# Tuning an antibody against a cyclophilin-like protein, swap by swap

The target is a cyclophilin-like fold protein from Actinomycetes, possibly one domain of a longer chain. Its site combines strands and loops, with aromatic side chains set among charged and polar ones.

Target sequence: MVDVTLEEDNPTTRDLLTRLPTTLRLEEFAGREKIGYPSPGLIVEGSPGSDPEDGDLIYFTPWGNIGFYYDASGIDYSEKTIHLGSYDATPDQLAAFDDTDVTIEVVP

Starting antibody Fv: VH: EVTLKESGPALVKPTQTLTLTCTFSGFSKLLGGELDGWIRQPPGKALEWLANIGFDDDKYYNPSLKNRLTISKDTSKNQVVLTMTNMDPVDTATYYCARFVPSGVTVWGQGTMVTVSS VL: DIQMTQSPSSLSASVGDRVTITCLASEDILKALAWYQQKPGKAPKLLIYAANQLESGVPSRFSGSGSGTDYTLTISSLQPEDFATYYCQQNFDLLFTFGGGTKVEIK

Modelled complex:
Amino acid sequence: MVDVTLEEDNPTTRDLLTRLPTTLRLEEFAGREKIGYPSPGLIVEGSPGSDPEDGDLIYFTPWGNIGFYYDASGIDYSEKTIHLGSYDATPDQLAAFDDTDVTIEVVP
Amino acid sequence: EVTLKESGPALVKPTQTLTLTCTFSGFSKLLGGELDGWIRQPPGKALEWLANIGFDDDKYYNPSLKNRLTISKDTSKNQVVLTMTNMDPVDTATYYCARFVPSGVTVWGQGTMVTVSS
Amino acid sequence: DIQMTQSPSSLSASVGDRVTITCLASEDILKALAWYQQKPGKAPKLLIYAANQLESGVPSRFSGSGSGTDYTLTISSLQPEDFATYYCQQNFDLLFTFGGGTKVEIK
Repeated sequence: MVDVTLEEDNPTTRDLLTRLPTTLRLEEFAGREKIGYPSPGLIVEGSPGSDPEDGDLIYFTPWGNIGFYYDASGIDYSEKTIHLGSYDATPDQLAAFDDTDVTIEVVP
Repeated sequence: EVTLKESGPALVKPTQTLTLTCTFSGFSKLLGGELDGWIRQPPGKALEWLANIGFDDDKYYNPSLKNRLTISKDTSKNQVVLTMTNMDPVDTATYYCARFVPSGVTVWGQGTMVTVSS
Repeated sequence: DIQMTQSPSSLSASVGDRVTITCLASEDILKALAWYQQKPGKAPKLLIYAANQLESGVPSRFSGSGSGTDYTLTISSLQPEDFATYYCQQNFDLLFTFGGGTKVEIK
């Protein structure tokens, strides 16, 4: 179990909250992040971009994926990368995400 | 494994409408993060992307051609259809259907030659 | 639209040579760049994705590098079967712009 904090109040995070609990199939991408595809895609109008950092939870608008960044080196600011929040995971916990289904839910 | 096959070769007169059909076979369904679409290549020239369609029926078009293109899918037949209006001799090319993922174009059809001449 | 400028348009090299091909994007594409090999009469084949990730089954003599707007495909020791045209492609936005291609001829 990994703690996720939605630190932003933007149209995208509001949309995500309306869908919880939700289940995503996560997969590894390019040695940088775990990605999953909410269906339908999240609302993006009015949400600012970001420069991702390790530990960030983001939504990448062109492909419609939520991303869990663990190596953001060499990835610069983009208006297409919407910051949603952060997650707290050890290296072992993060590696366990590969090709797994995860459920995102609100906890008391 | 997914395979893709375009409708056969076509000879089209200028101003006519081209319709191409791509038939998918294999176990892989179109999932989140996957798009199906079309790329063309005029003889001896570079590749040019035309259009994509996703699982949720989201459609994306090359902006320079979007007034001429329509993409649709028929999931009951495992088909993706491209329609391109007002064909001109400069549209003569090999047309590929293809599957797009975030890494790139990972599955290509064999291509079909479309010739536009009077 | 993001423009992709590829150079050189053609080159000739001997077996064993190190070959480099460059691709310049008109704006930062955040490493969302793919390289393809196309042999005459065939559909293209994906070689490199995400600027530097080798696609499964592609020989290790192929490598990619770069970030921002500047990207490079390298063939460390050219083989006879590497005669082909190479294309870069950005997939940062869903408009999938290709470079103009580089034809590699083996002497």

Numbering runs sequentially along each chain, not by an antibody scheme, and residues marked heavy or light belong to the binder. All structures and binding effects here are computed estimates that await experimental confirmation.

At the outset, heavy Leu35, heavy Pro102, light Leu94 and light Phe96 gather around target Trp63, while light Phe92 rests on target Phe60 and Lys80. Each step makes one swap in the template, the best design so far.

## Step 1: Light Phe96 to Leu

Problem: Does light Phe96 to Leu reduce predicted affinity?

Solution: No, predicted affinity seems steady. This CDR-L3 phenylalanine leans on target Trp63, whereas leucine finds no lasting contact, so the ring appears dispensable. The template keeps Phe.

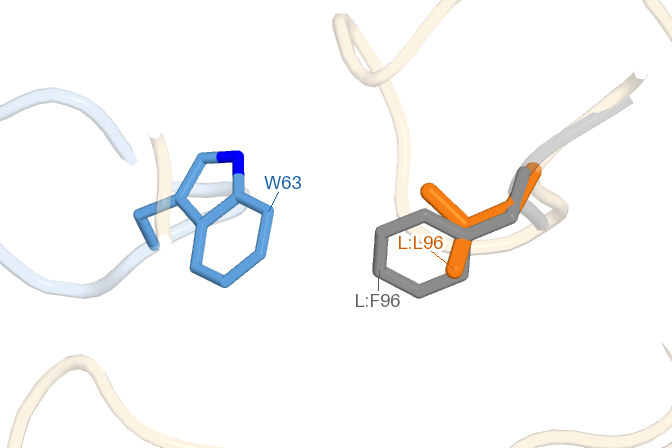
Light Phe96 to Leu beside target Trp63, with the old side chain gray, the new one orange and the target blue. Dashes in these pictures mark polar contacts in a single prediction; the text follows the consensus of the predictions, so the two can differ.

## Step 2: Heavy Gly33 to Leu

Problem: How does heavy Gly33 to Leu rate as a modification?

Solution: Very harmful, the prediction suggests. This CDR-H1 glycine grazes target Tyr37 and Trp63. The leucine variant cannot be placed reliably, so its contacts offer no explanation. Gly stays.

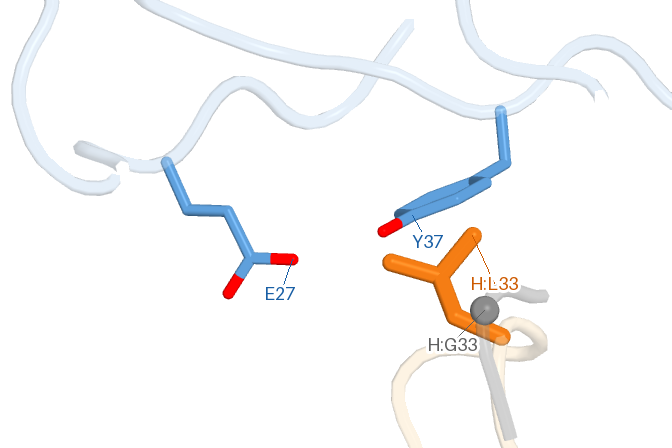
Heavy Gly33 to Leu, overlaid on the template's pose, near target Glu27 and Tyr37.

## Step 3: Heavy Gly32 to Pro

Problem: Does heavy Gly32 to Pro make the modelled binder stickier?

Solution: Yes, much stickier in the model. Where glycine only brushes target Tyr37, proline settles against it, and light Leu30 gains contact with target Ser78. Proline may also help by stiffening CDR-H1. This variant becomes the template.

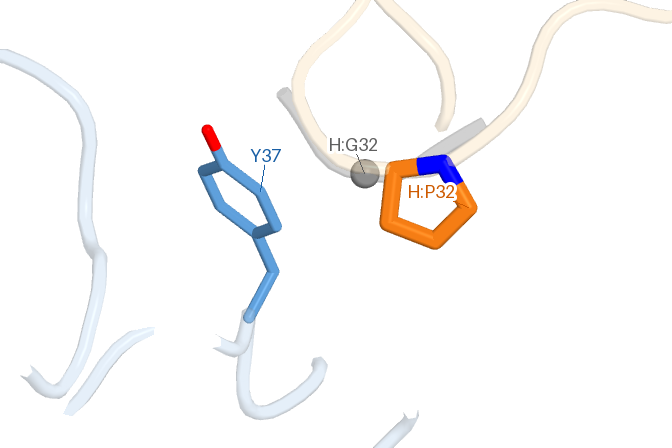
Heavy Gly32 to Pro beside target Tyr37.

## Step 4: Light Ala50 to Glu

Problem: What does light Ala50 to Glu do to computed binding strength?

Solution: Computed strength decreases. This CDR-L2 alanine has a backbone hydrogen bond with target Arg32. Glutamate instead forms a salt bridge with that arginine and touches target Phe29 and Ala30, but light Lys31 loses target Ile75. The charge pairing apparently cannot offset the cost of a longer side chain. Ala stays.

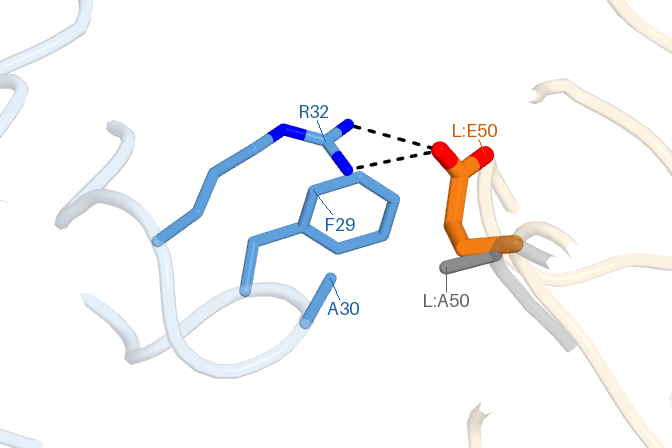
Light Ala50 to Glu with target Phe29, Ala30 and Arg32.

## Step 5: Heavy Gly33 to Trp

Problem: Does heavy Gly33 to Trp reduce predicted affinity?

Solution: Yes, predicted affinity falls sharply. Glycine skims target Tyr37 and Trp63, while tryptophan presses on target Glu27 and Tyr37. Meanwhile, heavy Pro32 loses target Tyr37 and light Leu94 loses target Pro62, suggesting that the bulk disturbs the wider fit. Gly stays.

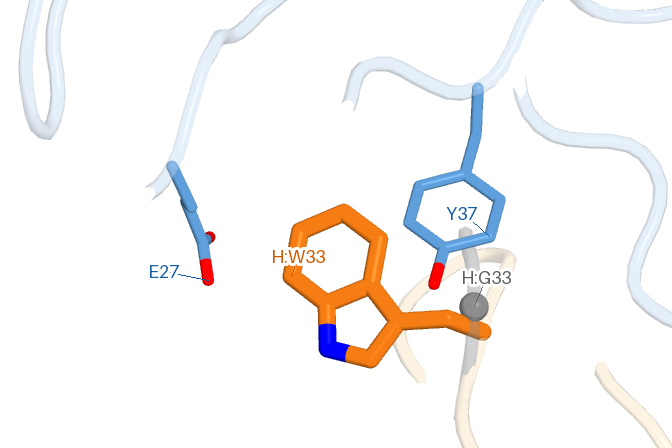
Heavy Gly33 to Trp with target Glu27 and Tyr37.

## Step 6: Light Asn91 to Val

Problem: How does light Asn91 to Val rate?

Solution: Beneficial, by the prediction. Both residues make a backbone hydrogen bond from CDR-L3 to target Trp63, so the contacts leave the gain unexplained. A nonpolar side chain may suit these aromatic surroundings better. Val joins the template.

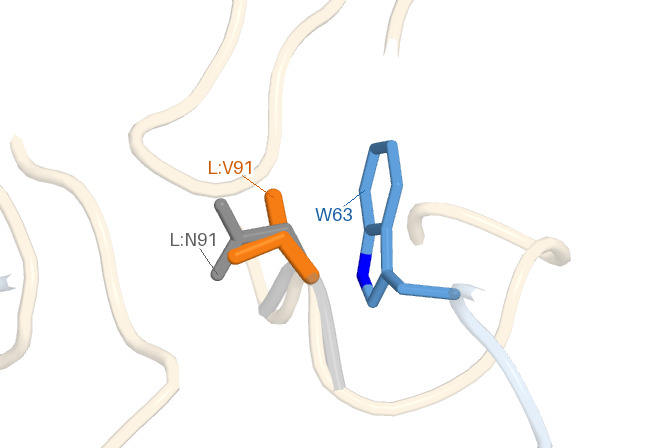
Light Asn91 to Val beside target Trp63.

## Step 7: Light Ala50 to Phe

Problem: Does light Ala50 to Phe make the modelled binder stickier?

Solution: No, it is predicted to be far less sticky. In this template, alanine only brushes target Phe29, Ala30 and Arg32. Phenylalanine presses on these and target Ile75, while light Lys31 loses target Gly74 and Ile75 and sits near the similarly positive Arg32. The ring seems to displace its neighbour. Ala stays.

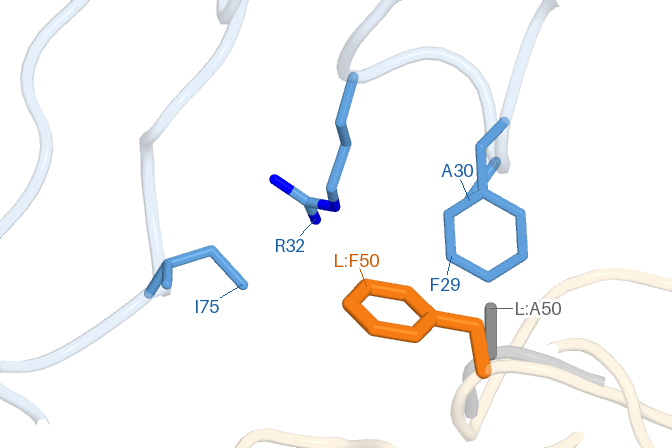
Light Ala50 to Phe with target Phe29, Ala30, Arg32 and Ile75.

## Step 8: Light Asp28 to Asn

Problem: How does light Asp28 to Asn affect computed binding strength?

Solution: Computed strength is essentially unaffected. This CDR-L1 aspartate lies near another negative charge, target Asp76. Asparagine replaces that repulsion with packing and a hydrogen bond, but water may mute both the old penalty and the new reward. Asp stays.

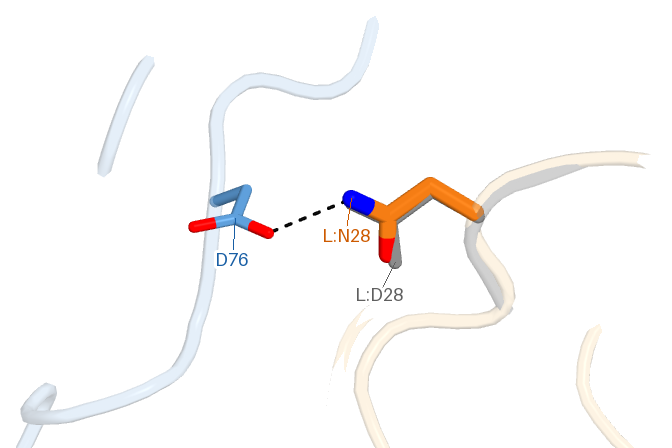
Light Asp28 to Asn beside target Asp76.

## Step 9: Light Ala50 to Trp

Problem: Does light Ala50 to Trp reduce predicted affinity?

Solution: Yes, predicted affinity drops steeply. Tryptophan lies against target Phe29 and Ala30, which alanine hardly reaches, but light Lys31 again loses target Ile75. Glu, Phe and Trp all share that loss, which points to crowding. Ala stays.

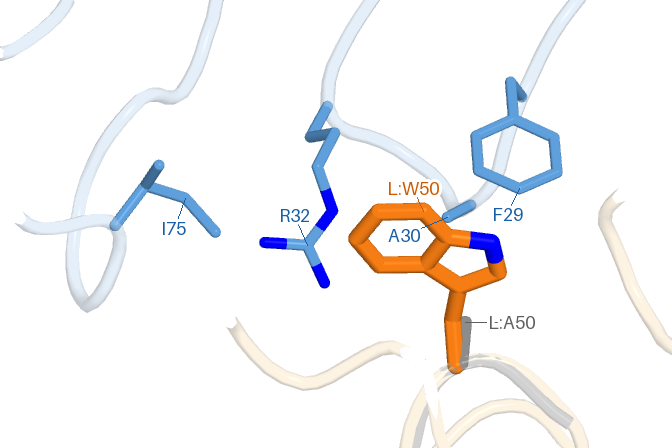
Light Ala50 to Trp with target Phe29, Ala30, Arg32 and Ile75.

## Step 10: Light Leu30 to Tyr

Problem: How does light Leu30 to Tyr rate as a modification?

Solution: Very harmful, according to the model. Leucine in CDR-L1 rests on target Asp76 and Ser78. Tyrosine keeps both and adds target Tyr77, hydrogen bonding to its backbone. These contacts do not explain the loss, though fitting the larger ring might cause strain. Leu stays.

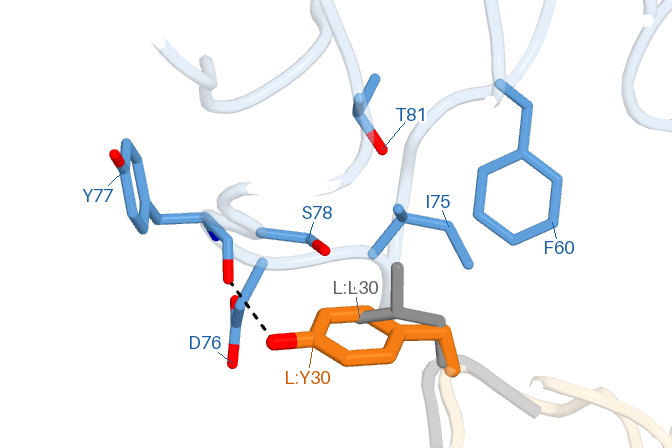
Light Leu30 to Tyr with target Phe60, Ile75, Asp76, Tyr77, Ser78 and Thr81.

## Step 11: Heavy Asp56 to Leu

Problem: Does heavy Asp56 to Leu make the modelled binder stickier?

Solution: No, about equally sticky in the model. This CDR-H2 position trades a hydrogen bond to target Ser39 for nonpolar contact with target Pro40, and light Ala50 settles onto target Phe29. The changes may cancel out. Asp stays.

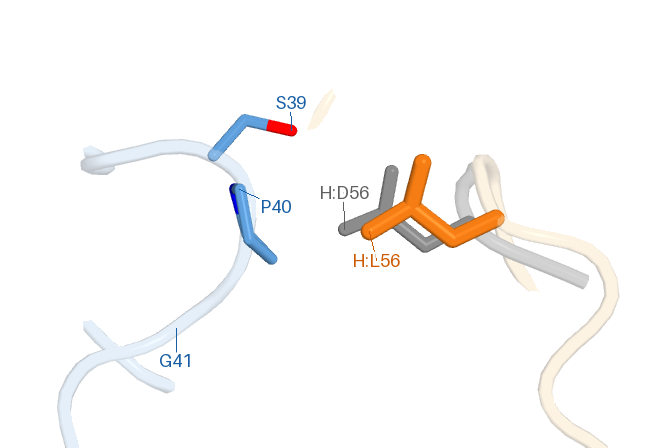
Heavy Asp56 to Leu with target Ser39, Pro40 and Gly41.

## Step 12: Heavy Asp56 to Phe

Problem: What does heavy Asp56 to Phe do to computed binding strength?

Solution: Computed strength decreases. Phenylalanine covers target Ser39 and Pro40 but gives up the hydrogen bond. Since leucine loses that bond without harm, the ring's size or shape is the likelier cause. Asp stays.

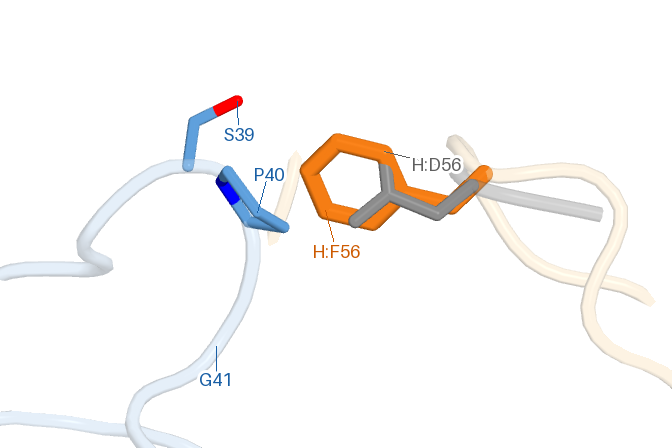
Heavy Asp56 to Phe with target Ser39, Pro40 and Gly41.

## Step 13: Light Gln53 to Met

Problem: Does light Gln53 to Met reduce predicted affinity?

Solution: No, predicted affinity holds about level. Both side chains reach from CDR-L2 to target Ala30, but only glutamine hydrogen bonds to its backbone. Heavy Asp56 also loses its bond to target Ser39, while light Ala50 gains contact with target Phe29, perhaps compensating. Gln stays.

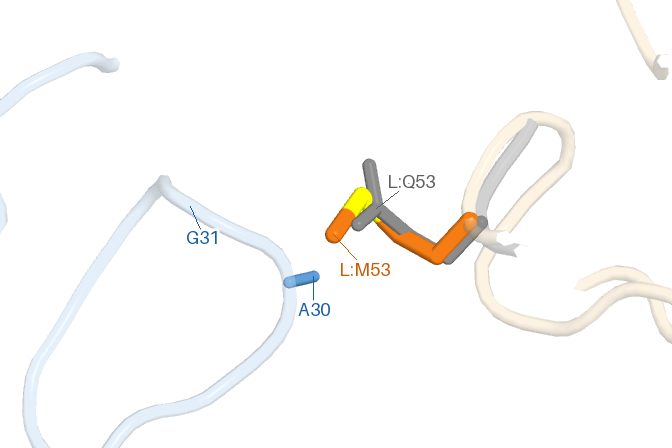
Light Gln53 to Met with target Ala30 and Gly31.

## Step 14: Heavy Pro102 to Lys

Problem: How does heavy Pro102 to Lys rate?

Solution: Beneficial, the model suggests. Proline in CDR-H3 touches target Phe29 and Trp63. Lysine keeps both, reaches target Phe60, and adds a salt bridge to target Glu33 and a hydrogen bond to target Asn65. Its hydrocarbon stem seems to suit the rings while its charged tip finds polar partners. Although heavy Pro32 loses target Tyr37, Lys joins the template.

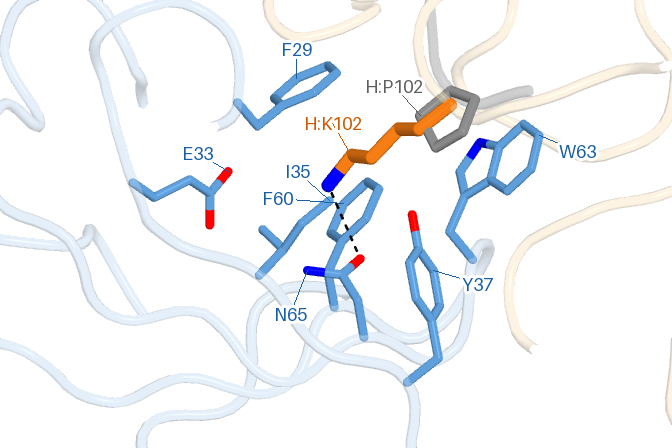
Heavy Pro102 to Lys with target Phe29, Glu33, Ile35, Tyr37, Phe60, Trp63 and Asn65.

## Step 15: Light Lys31 to Phe

Problem: Does light Lys31 to Phe make the modelled binder stickier?

Solution: No, it is predicted to be about as sticky. Either CDR-L1 residue lies against target Arg32, Gly74 and Ile75. Phenylalanine removes the positive charge near that arginine, but light Leu30 loses target Ser78, possibly offsetting the relief. Lys stays.

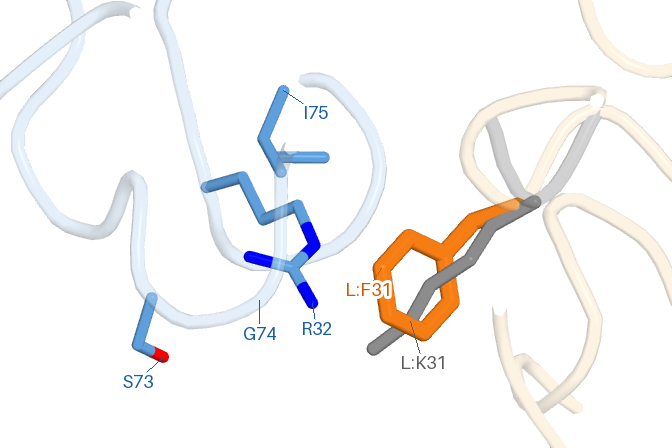
Light Lys31 to Phe with target Arg32, Ser73, Gly74 and Ile75.

## Step 16: Light Leu94 to Ile

Problem: How does light Leu94 to Ile affect computed binding strength?

Solution: Computed strength hardly moves. Both isomers sit against target Pro62 and Trp63, so this CDR-L3 position seems indifferent to where the side chain branches. Leu stays.

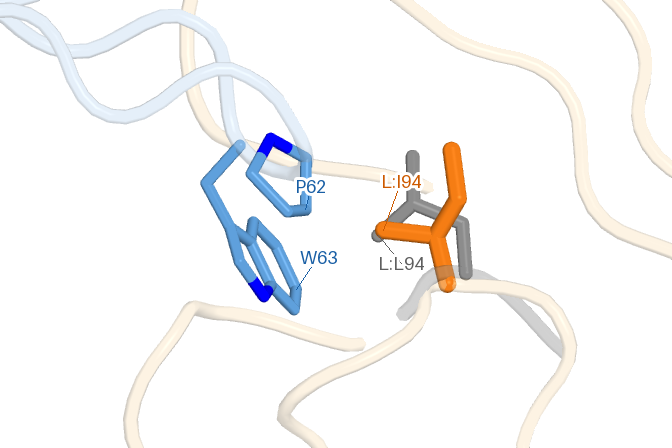
Light Leu94 to Ile with target Pro62 and Trp63.

## Step 17: Light Gln53 to Lys

Problem: Does light Gln53 to Lys reduce predicted affinity?

Solution: No, predicted affinity seems steady. Like methionine, lysine touches target Ala30 without glutamine's hydrogen bond to the backbone, suggesting that the bond contributes little. Gln stays.

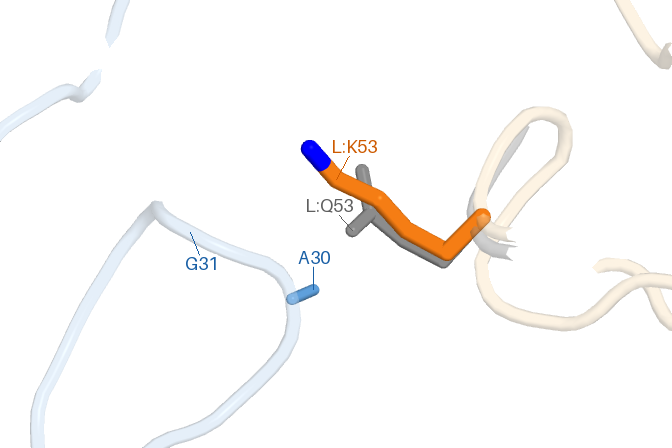
Light Gln53 to Lys with target Ala30 and Gly31.

## The resulting design

The best design comes from step 14 and carries heavy Gly32 to Pro, light Asn91 to Val and heavy Pro102 to Lys. It is predicted to bind far better than the start. In its confidently modelled interface, heavy Pro32 and Phe55 both rest on target Ser39.

Final sequence: VH: EVTLKESGPALVKPTQTLTLTCTFSGFSKLLPGELDGWIRQPPGKALEWLANIGFDDDKYYNPSLKNRLTISKDTSKNQVVLTMTNMDPVDTATYYCARFVKSGVTVWGQGTMVTVSS VL: DIQMTQSPSSLSASVGDRVTITCLASEDILKALAWYQQKPGKAPKLLIYAANQLESGVPSRFSGSGSGTDYTLTISSLQPEDFATYYCQQVFDLLFTFGGGTKVEIK

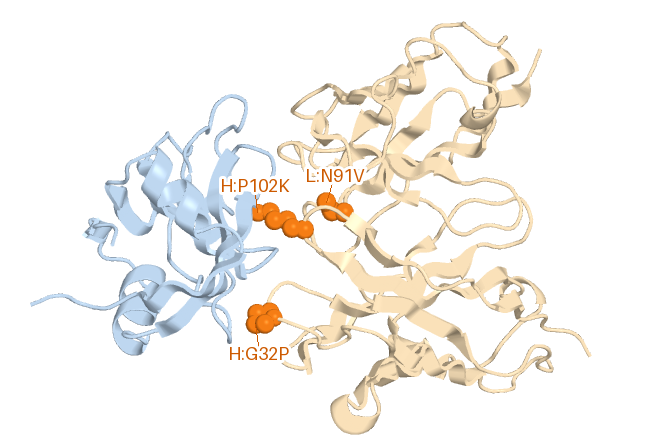
The final complex, with the target pale blue, the binder pale orange and side chains that differ from the start as orange spheres.

## What this target wants

The predictions favor nonpolar surroundings for target Trp63, supplied by heavy Leu35 and light Leu94 and Phe96, with valine preferred to asparagine at light 91. They favor lysine at heavy 102, long enough to lie along the aromatic rings and pair with target Glu33, and proline over glycine at heavy 32.

They also favor keeping glycine at heavy 33, alanine at light 50 and leucine at light 30. Every larger replacement tried there fares worse, even when it adds contacts, and phenylalanine is best avoided at heavy 56, where aspartate and leucine both serve.

Light 28, 31, 53, 94 and 96 tolerate the swaps tried, and removing the like-charge pairings at light 28 or 31 brings no clear predicted gain.